Mutations in a minibinder against a Chlorovirus WLM domain-containing protein

The target was a WLM domain-containing protein from Chlorovirus.

Target sequence: MVQAFNVFIYFYLMKDTEKNMPYFIMSHVFAAISMATLGALMYKDSRSEEIDVVSSVNGKTYKVLRVGNFKEAADMLAALEDKARAFVDAASKKYPKDDNIRRIKKYWTGTITEIPQSDTIAYAIDKKELYMCIRDSTGRVQKLDDLLFVLLHELSHIMNPSWGHDESFWKQFKRTLEIANELGYLPYRDYDNYSVSVCGKNITSNPMTCVVRGECYSELKPIRPNY

Starting binder sequence: DPNSPEARARRREARAVLREVNAIVAGLLASLRVIGPDSPEVRALLRRFFAGVKRYQYRQAHKIAGANIEPLQPEFERNDRMVNDFFA

This is the structural model for those sequences.
Amino acid sequence: MVQAFNVFIYFYLMKDTEKNMPYFIMSHVFAAISMATLGALMYKDSRSEEIDVVSSVNGKTYKVLRVGNFKEAADMLAALEDKARAFVDAASKKYPKDDNIRRIKKYWTGTITEIPQSDTIAYAIDKKELYMCIRDSTGRVQKLDDLLFVLLHELSHIMNPSWGHDESFWKQFKRTLEIANELGYLPYRDYDNYSVSVCGKNITSNPMTCVVRGECYSELKPIRPNY
Amino acid sequence: DPNSPEARARRREARAVLREVNAIVAGLLASLRVIGPDSPEVRALLRRFFAGVKRYQYRQAHKIAGANIEPLQPEFERNDRMVNDFFA
Repeated sequence: MVQAFNVFIYFYLMKDTEKNMPYFIMSHVFAAISMATLGALMYKDSRSEEIDVVSSVNGKTYKVLRVGNFKEAADMLAALEDKARAFVDAASKKYPKDDNIRRIKKYWTGTITEIPQSDTIAYAIDKKELYMCIRDSTGRVQKLDDLLFVLLHELSHIMNPSWGHDESFWKQFKRTLEIANELGYLPYRDYDNYSVSVCGKNITSNPMTCVVRGECYSELKPIRPNY
Repeated sequence: DPNSPEARARRREARAVLREVNAIVAGLLASLRVIGPDSPEVRALLRRFFAGVKRYQYRQAHKIAGANIEPLQPEFERNDRMVNDFFA
């Protein structure tokens, strides 16, 4: 309603009188109302779910859920961020000509924000800002290595430039995990035989399994970006 | 599952929210063109404000529609066009 009123006022007033001081004043009023409306929506969204907590791990502030255990949640996000940044830096040095690794350094802000459980474990906004569930339904923070596996899944979406999401993404995620294992950031975990629950979702496969078992000529099932 | 009646209904609800936000953004940008803010500091603050609005749209899309927000991409592209055109 407010937005339709603003558009109507703009078209009718500006069309008829270009130099009218009332139009200039009215434009400020409508801009203020519009910004207040959008700002209130953004504020309510943030305040209803999240608080800012400073992590003792790296001194940075993280947005975590209003569900208690704030220090542990912020410290887990800090550990994930620090480990992912260290991995990206090391991978960039080891593979300086890899365009996909370079995409992470170009696009990812290096930040992670906690989200509640949903049908999505993690997502990225504009391939820059990462959002990730880190707790189970009882509020317990999940294990670092399982969360890092999920985070590397999201970073692989940033790396992957193509539209052939399922196959191309799967190959990129396998490559990401291989590099992380090679550089000592994430050891191989056989999720195919020993699935784990993260944020109420089961991780039931690891794209590295074919490499470990010598079965990479086998067709892998596609993994959807957001589970 | 992603094609269930429930999933489609959630995507329609999300799309309506994104469209309403985009309508407010369009009106705001029209008003800002009349105001003509040319201070680099004010323009930087406006860029951050619109980045926050886009963040809000993505968060609402995921909360309402869940994992598959690709069908909502036209609304995100519309937002990008409006905002980028203003700052061009």

All structures and outcomes described here were predicted by computation and assessed at the binding interface, not measured.

Trial 1 introduced E20P/K54L into the starting design, which served as the first parent. Binder E20, in helix 1, had no persistent contact with the target, while K54, in helix 2, formed a salt bridge with target D126. The variant was predicted to bind about as strongly as the parent and was not kept. Neither new residue engaged the target, and the binder shifted, gaining contacts with target Y123 and Y227 while binder S31 left target A31. The gains may have offset the loss of the salt bridge.

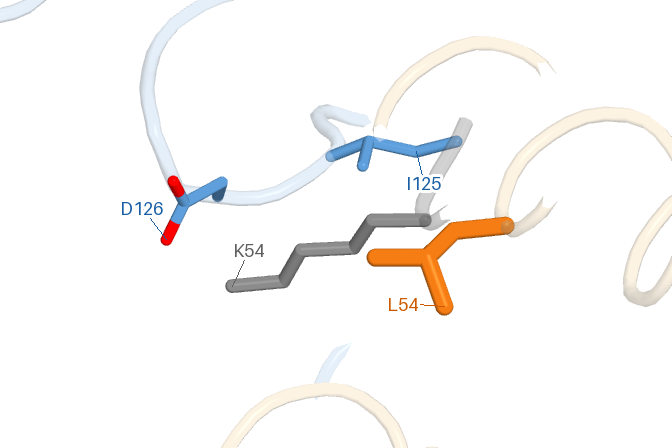
K54L beside target I125 and D126, with the old side chain in gray, the new one in orange and target residues in blue. Dashes in these pictures mark polar contacts in a single prediction; the text follows the consensus of the predictions, so the two can differ.

Trial 2 combined A23N in helix 1 with L46E in helix 2. Binder A23 made no lasting target contact, and L46 rested against target M35. The predicted affinity was essentially unaltered, and the parent was retained. Neither N23 nor E46 held a contact, and the binder moved on the target. A charged glutamate is a poor partner for methionine, so the result suggested that this hydrophobic contact was dispensable, at least alongside A23N.

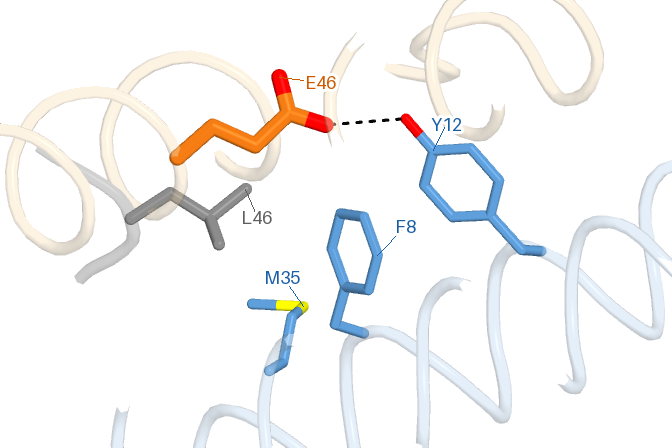
L46E with target F8, Y12 and M35.

Trial 3 tested L32V/Y58F. Binder L32, in helix 1, only grazed target A31, and Y58, in helix 2, lay against target I125. The pair left the computed affinity about where it was and was set aside. The shorter V32 had no regular target partner, while F58 still met I125. That contact probably depended on the aromatic ring rather than the tyrosine hydroxyl.

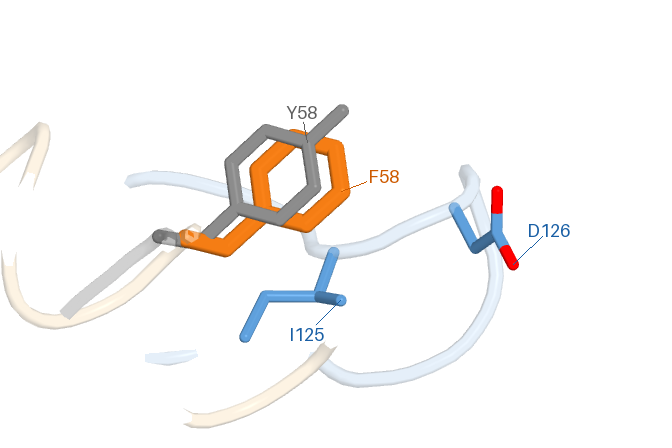
Y58F with target I125 and D126.

Trial 4 made the single mutation Q60R in helix 2, where the glutamine had hydrogen-bonded to target D45. The variant showed neither gain nor loss in predicted binding and was not adopted. R60 formed a salt bridge with D45, and binder K54 added packing against target D126. Charge pairing may have offered little over the hydrogen bond because charged groups are costly to draw out of water.

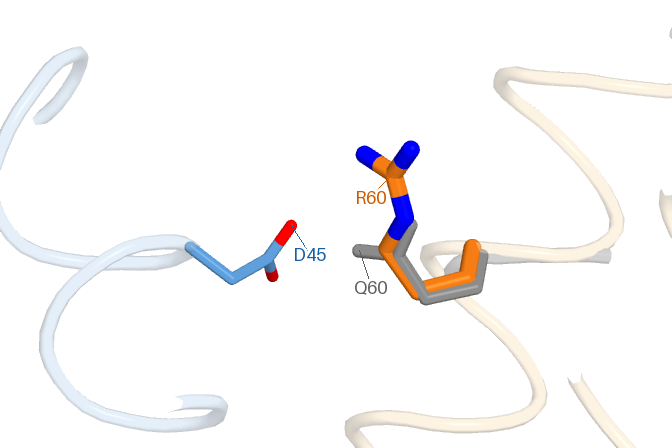
Q60R with target D45.

Trial 5 introduced F76L in helix 3, at a phenylalanine with no sustained target contact. With this mutation, the modelled hold on the target tightened, and the variant became the parent. L76 also stayed off the interface, but new packing appeared between binder K54 and target D126 and between binder loop residue A67 and target D119. The smaller side chain may have let the helices settle differently, an indirect effect that the contacts could not establish.

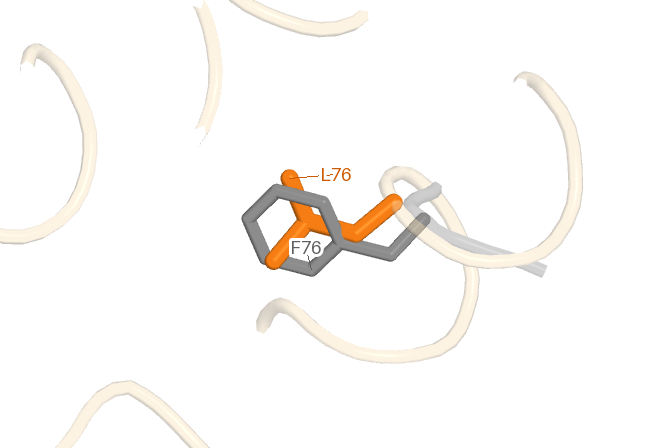
F76L, with no target residue near enough to be drawn.

Trial 6 tested F49Y in helix 2, where the phenylalanine sat against target M35, L38 and M42. Binding was predicted to be about as strong as in the parent, which stayed in place. Y49 hydrogen-bonded to the backbone of M35 and still packed against M35 and M42, but no longer against L38. The polar gain and the hydrophobic loss plausibly cancelled.

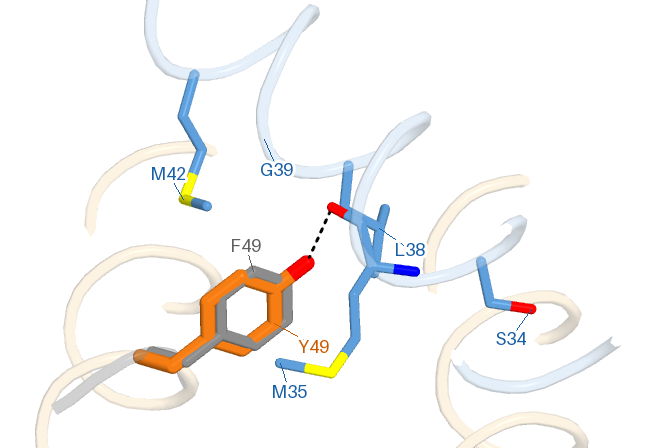
F49Y with target S34, M35, L38, G39 and M42.

Trial 7 introduced Y56D in helix 2, replacing a tyrosine that lay across target L41, M42 and D45. The predicted affinity was compromised, and the mutation was discarded. D56 still touched M42 and D45, but it lost L41 and placed its negative charge near that of D45. Despite some new packing elsewhere, the salt bridges from binder R55 to target E129 and from binder R59 to target D45 also disappeared. Charge repulsion and the removal of a broad aromatic surface probably both contributed.

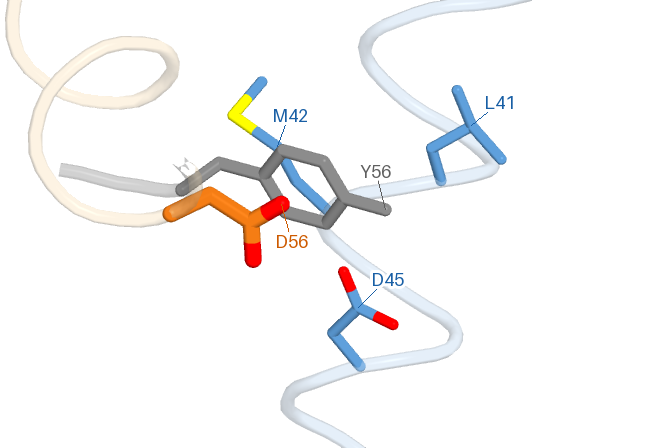
Y56D with target L41, M42 and D45.

Trial 8 tested L45A/Q60R, both in helix 2. Binder L45 had no stable target contact, and Q60 hydrogen-bonded to target D45. The pair improved the computed affinity and was carried forward with F76L. A45 remained off the interface, while R60 again formed a salt bridge with D45. Q60R alone had been neutral in trial 4, but that parent lacked F76L, and L45A was never tested alone. The gain therefore could not be assigned to either mutation.

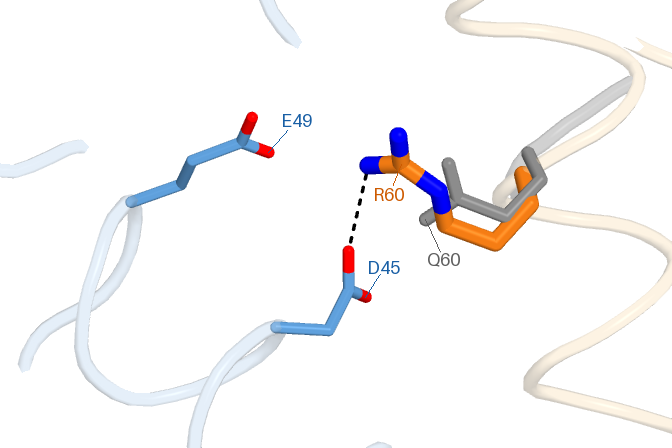
Q60R with target D45 and E49.

Trial 9 made the mutation V42A in helix 2, at a valine that had no consistent contact with the target. The variant was predicted to bind far worse and was dropped. A42 did not engage the target either, but binder R59 lost its packing against target Y131, as did binder K63 against target E49. These changes did not readily explain so large an effect. The valine may have supported the binder's own fold in a way that the smaller alanine could not.

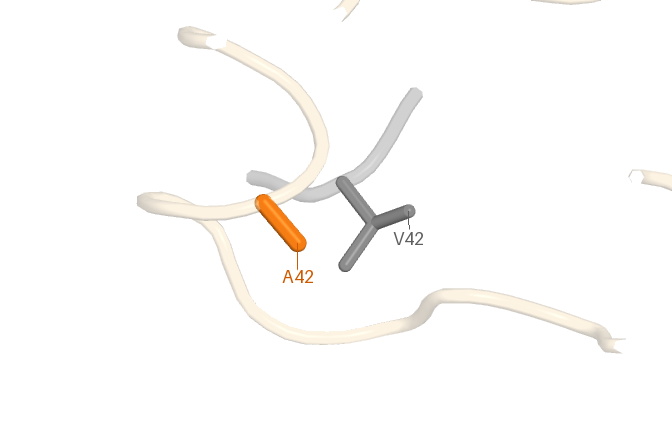
V42A, with no target residue within drawing range.

Trial 10 introduced H62I in helix 2, where the histidine leaned on target Y123. The predicted hold on the target loosened, so H62 was retained. I62 touched Y123 and also reached target I223, but the salt bridge between binder R10 and target D119 was lost. A branched aliphatic side chain may have fitted beside the tyrosine less well than a flat ring, and the added hydrophobic contact apparently did not compensate.

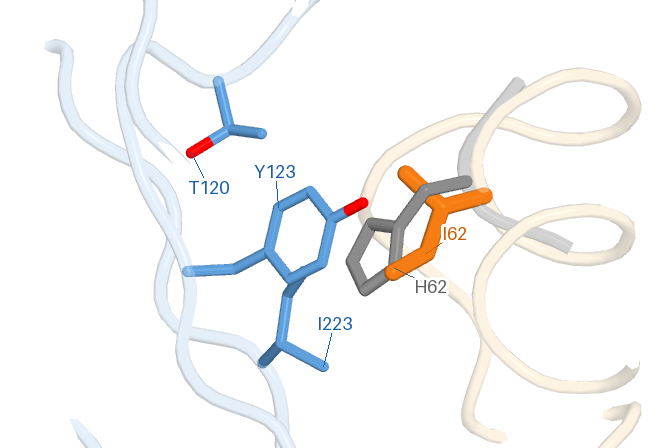
H62I with target T120, Y123 and I223.

Trial 11 tested I24H in helix 1, at an isoleucine packed against target S34 and L38. The modelled interaction was about as strong as in the parent, and the mutation was not taken up. H24 kept the contact with L38 and exchanged S34 for target T37. The position seemed to tolerate a more polar side chain that could still lie along the target helix.

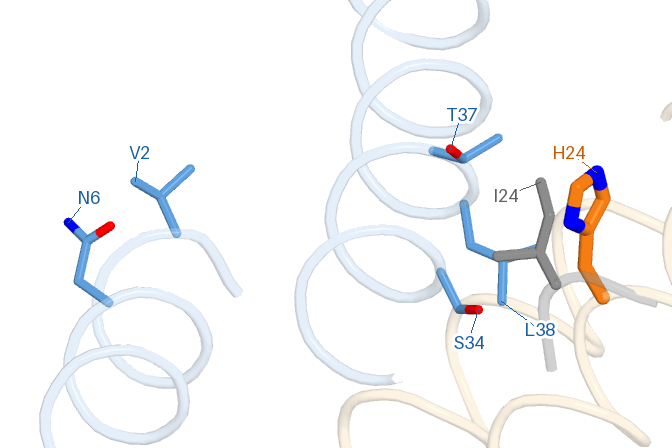
I24H with target S34, T37 and L38, together with V2 and N6.

Trial 12 introduced L28F/R55L. Binder L28, in helix 1, nestled against target A31, S34 and M35, while R55, in helix 2, both packed and formed a salt bridge with target E129. The predicted affinity fell, and the pair was rejected. F28 kept the leucine's partners, whereas L55 lost E129 and touched target Y131. The binder also shifted, separating its L46, R59 and K63 from target M35, Y131 and D45, respectively. The lost charge pair, the bulkier ring or both could have been responsible.

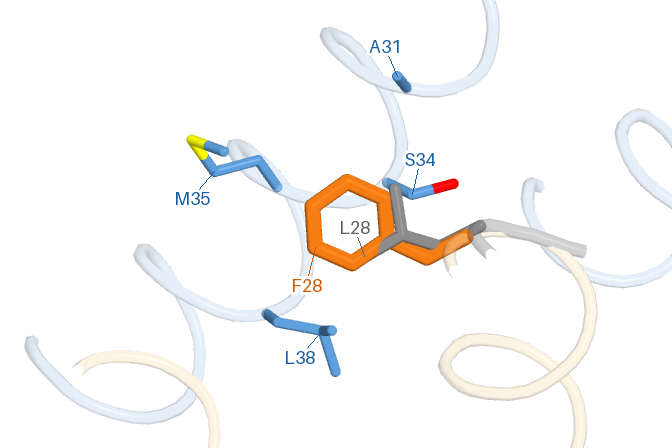
L28F with target A31, S34, M35 and L38.

Trial 13 made the mutation Q57R in helix 2, at a glutamine without a persistent target partner. It improved the predicted affinity and was added to the parent. R57 formed no lasting contact either, so the contacts did not explain the gain. One possibility was that extra positive charge on this helix favored longer-range attraction to acidic target residues such as D45 and D126.

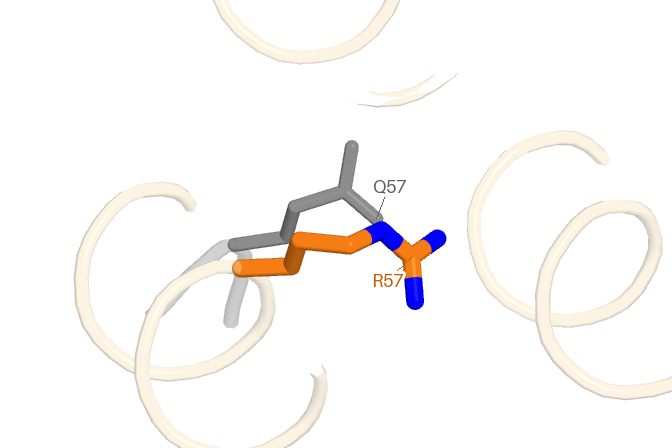
Q57R, with no target residue close enough to be shown.

Trial 14 tested I35K/K63R. Binder I35, in helix 1, rested on target S27 and H28, and K63, in helix 2, formed salt bridges with target D45 and E49. The variant was computed to bind worse and was dropped. K35 only brushed target F24 and H28. R63 paired with E49 but not D45, and binder R59 gained a salt bridge to E49. Poorer packing at position 35 and altered charge pairing at position 63 were both plausible causes, and the trial did not separate them.

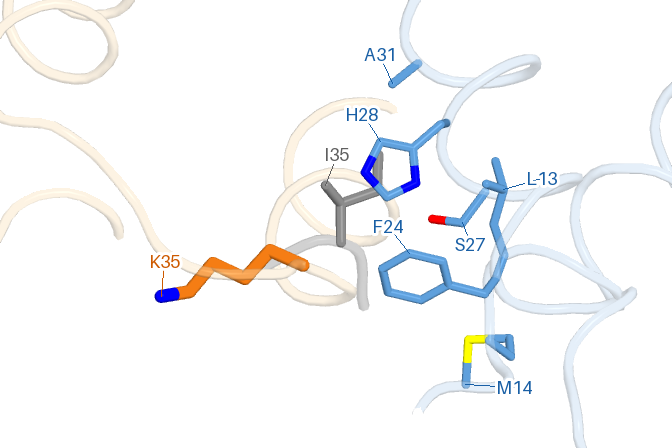
I35K with nearby target residues, including F24, S27, H28 and A31.

Trial 15 introduced R59K in helix 2, where the arginine formed a salt bridge with target E50 and lay against target Y131. With lysine there, the predicted hold on the target loosened, and the parent was kept. K59 preserved both contacts, but binder K63 lost its salt bridge to target D45. Binder K54 also stopped packing against target D126, and binder D80 came near that like-charged residue. Charge alone thus seemed insufficient, and arginine's longer reach and flat guanidinium group may have helped align the surrounding pairs.

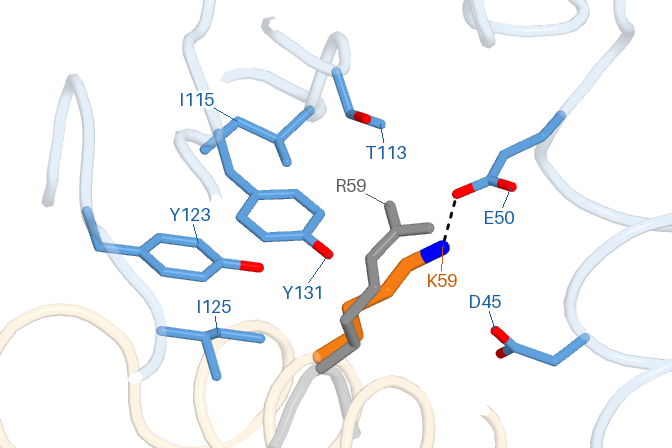
R59K with nearby target residues, including D45, E50, Y123, I125 and Y131.

The best design overall carried L45A/Q57R/Q60R/F76L. It was predicted to bind far better than the starting design, and its interface was modelled with confidence.

Final binder sequence: DPNSPEARARRREARAVLREVNAIVAGLLASLRVIGPDSPEVRAALRRFFAGVKRYRYRRAHKIAGANIEPLQPELERNDRMVNDFFA

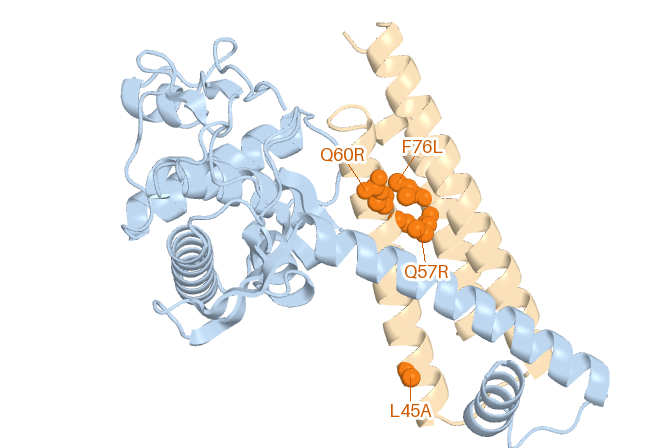
The final complex, with the target in pale blue, the binder in pale orange and the side chains of L45A, Q57R, Q60R and F76L as orange spheres.

Taken together, the predictions favored a binder that covered the target helix from Y23 to M42 with a largely hydrophobic face. Binder I24, V25, L28, S31, V34 and I35 supplied this from helix 1, and L46, F49, V53 and the aromatic Y56 from helix 2. The target's acidic residues were met by basic side chains, with binder R10 at target D119, K54 at D126, R55 at E129, R59 at E50, R60 at D45, and K63 at D45 and E49. Binder rings Y58 and H62 lay against target I125 and Y123, and the backbone of binder A67 hydrogen-bonded to target D119 and T120. Binder positions 24, 46, 49, 54 and 58 tolerated the substitutions tried.

The predictions disfavored an acidic residue at binder position 56, lysine in place of R59 and isoleucine in place of H62, as well as the pairs L28F/R55L and I35K/K63R. Binder residues outside the interface also mattered: predicted binding was best with V42 preserved, leucine at 76, arginine at 57, and alanine at 45 accompanied by R60.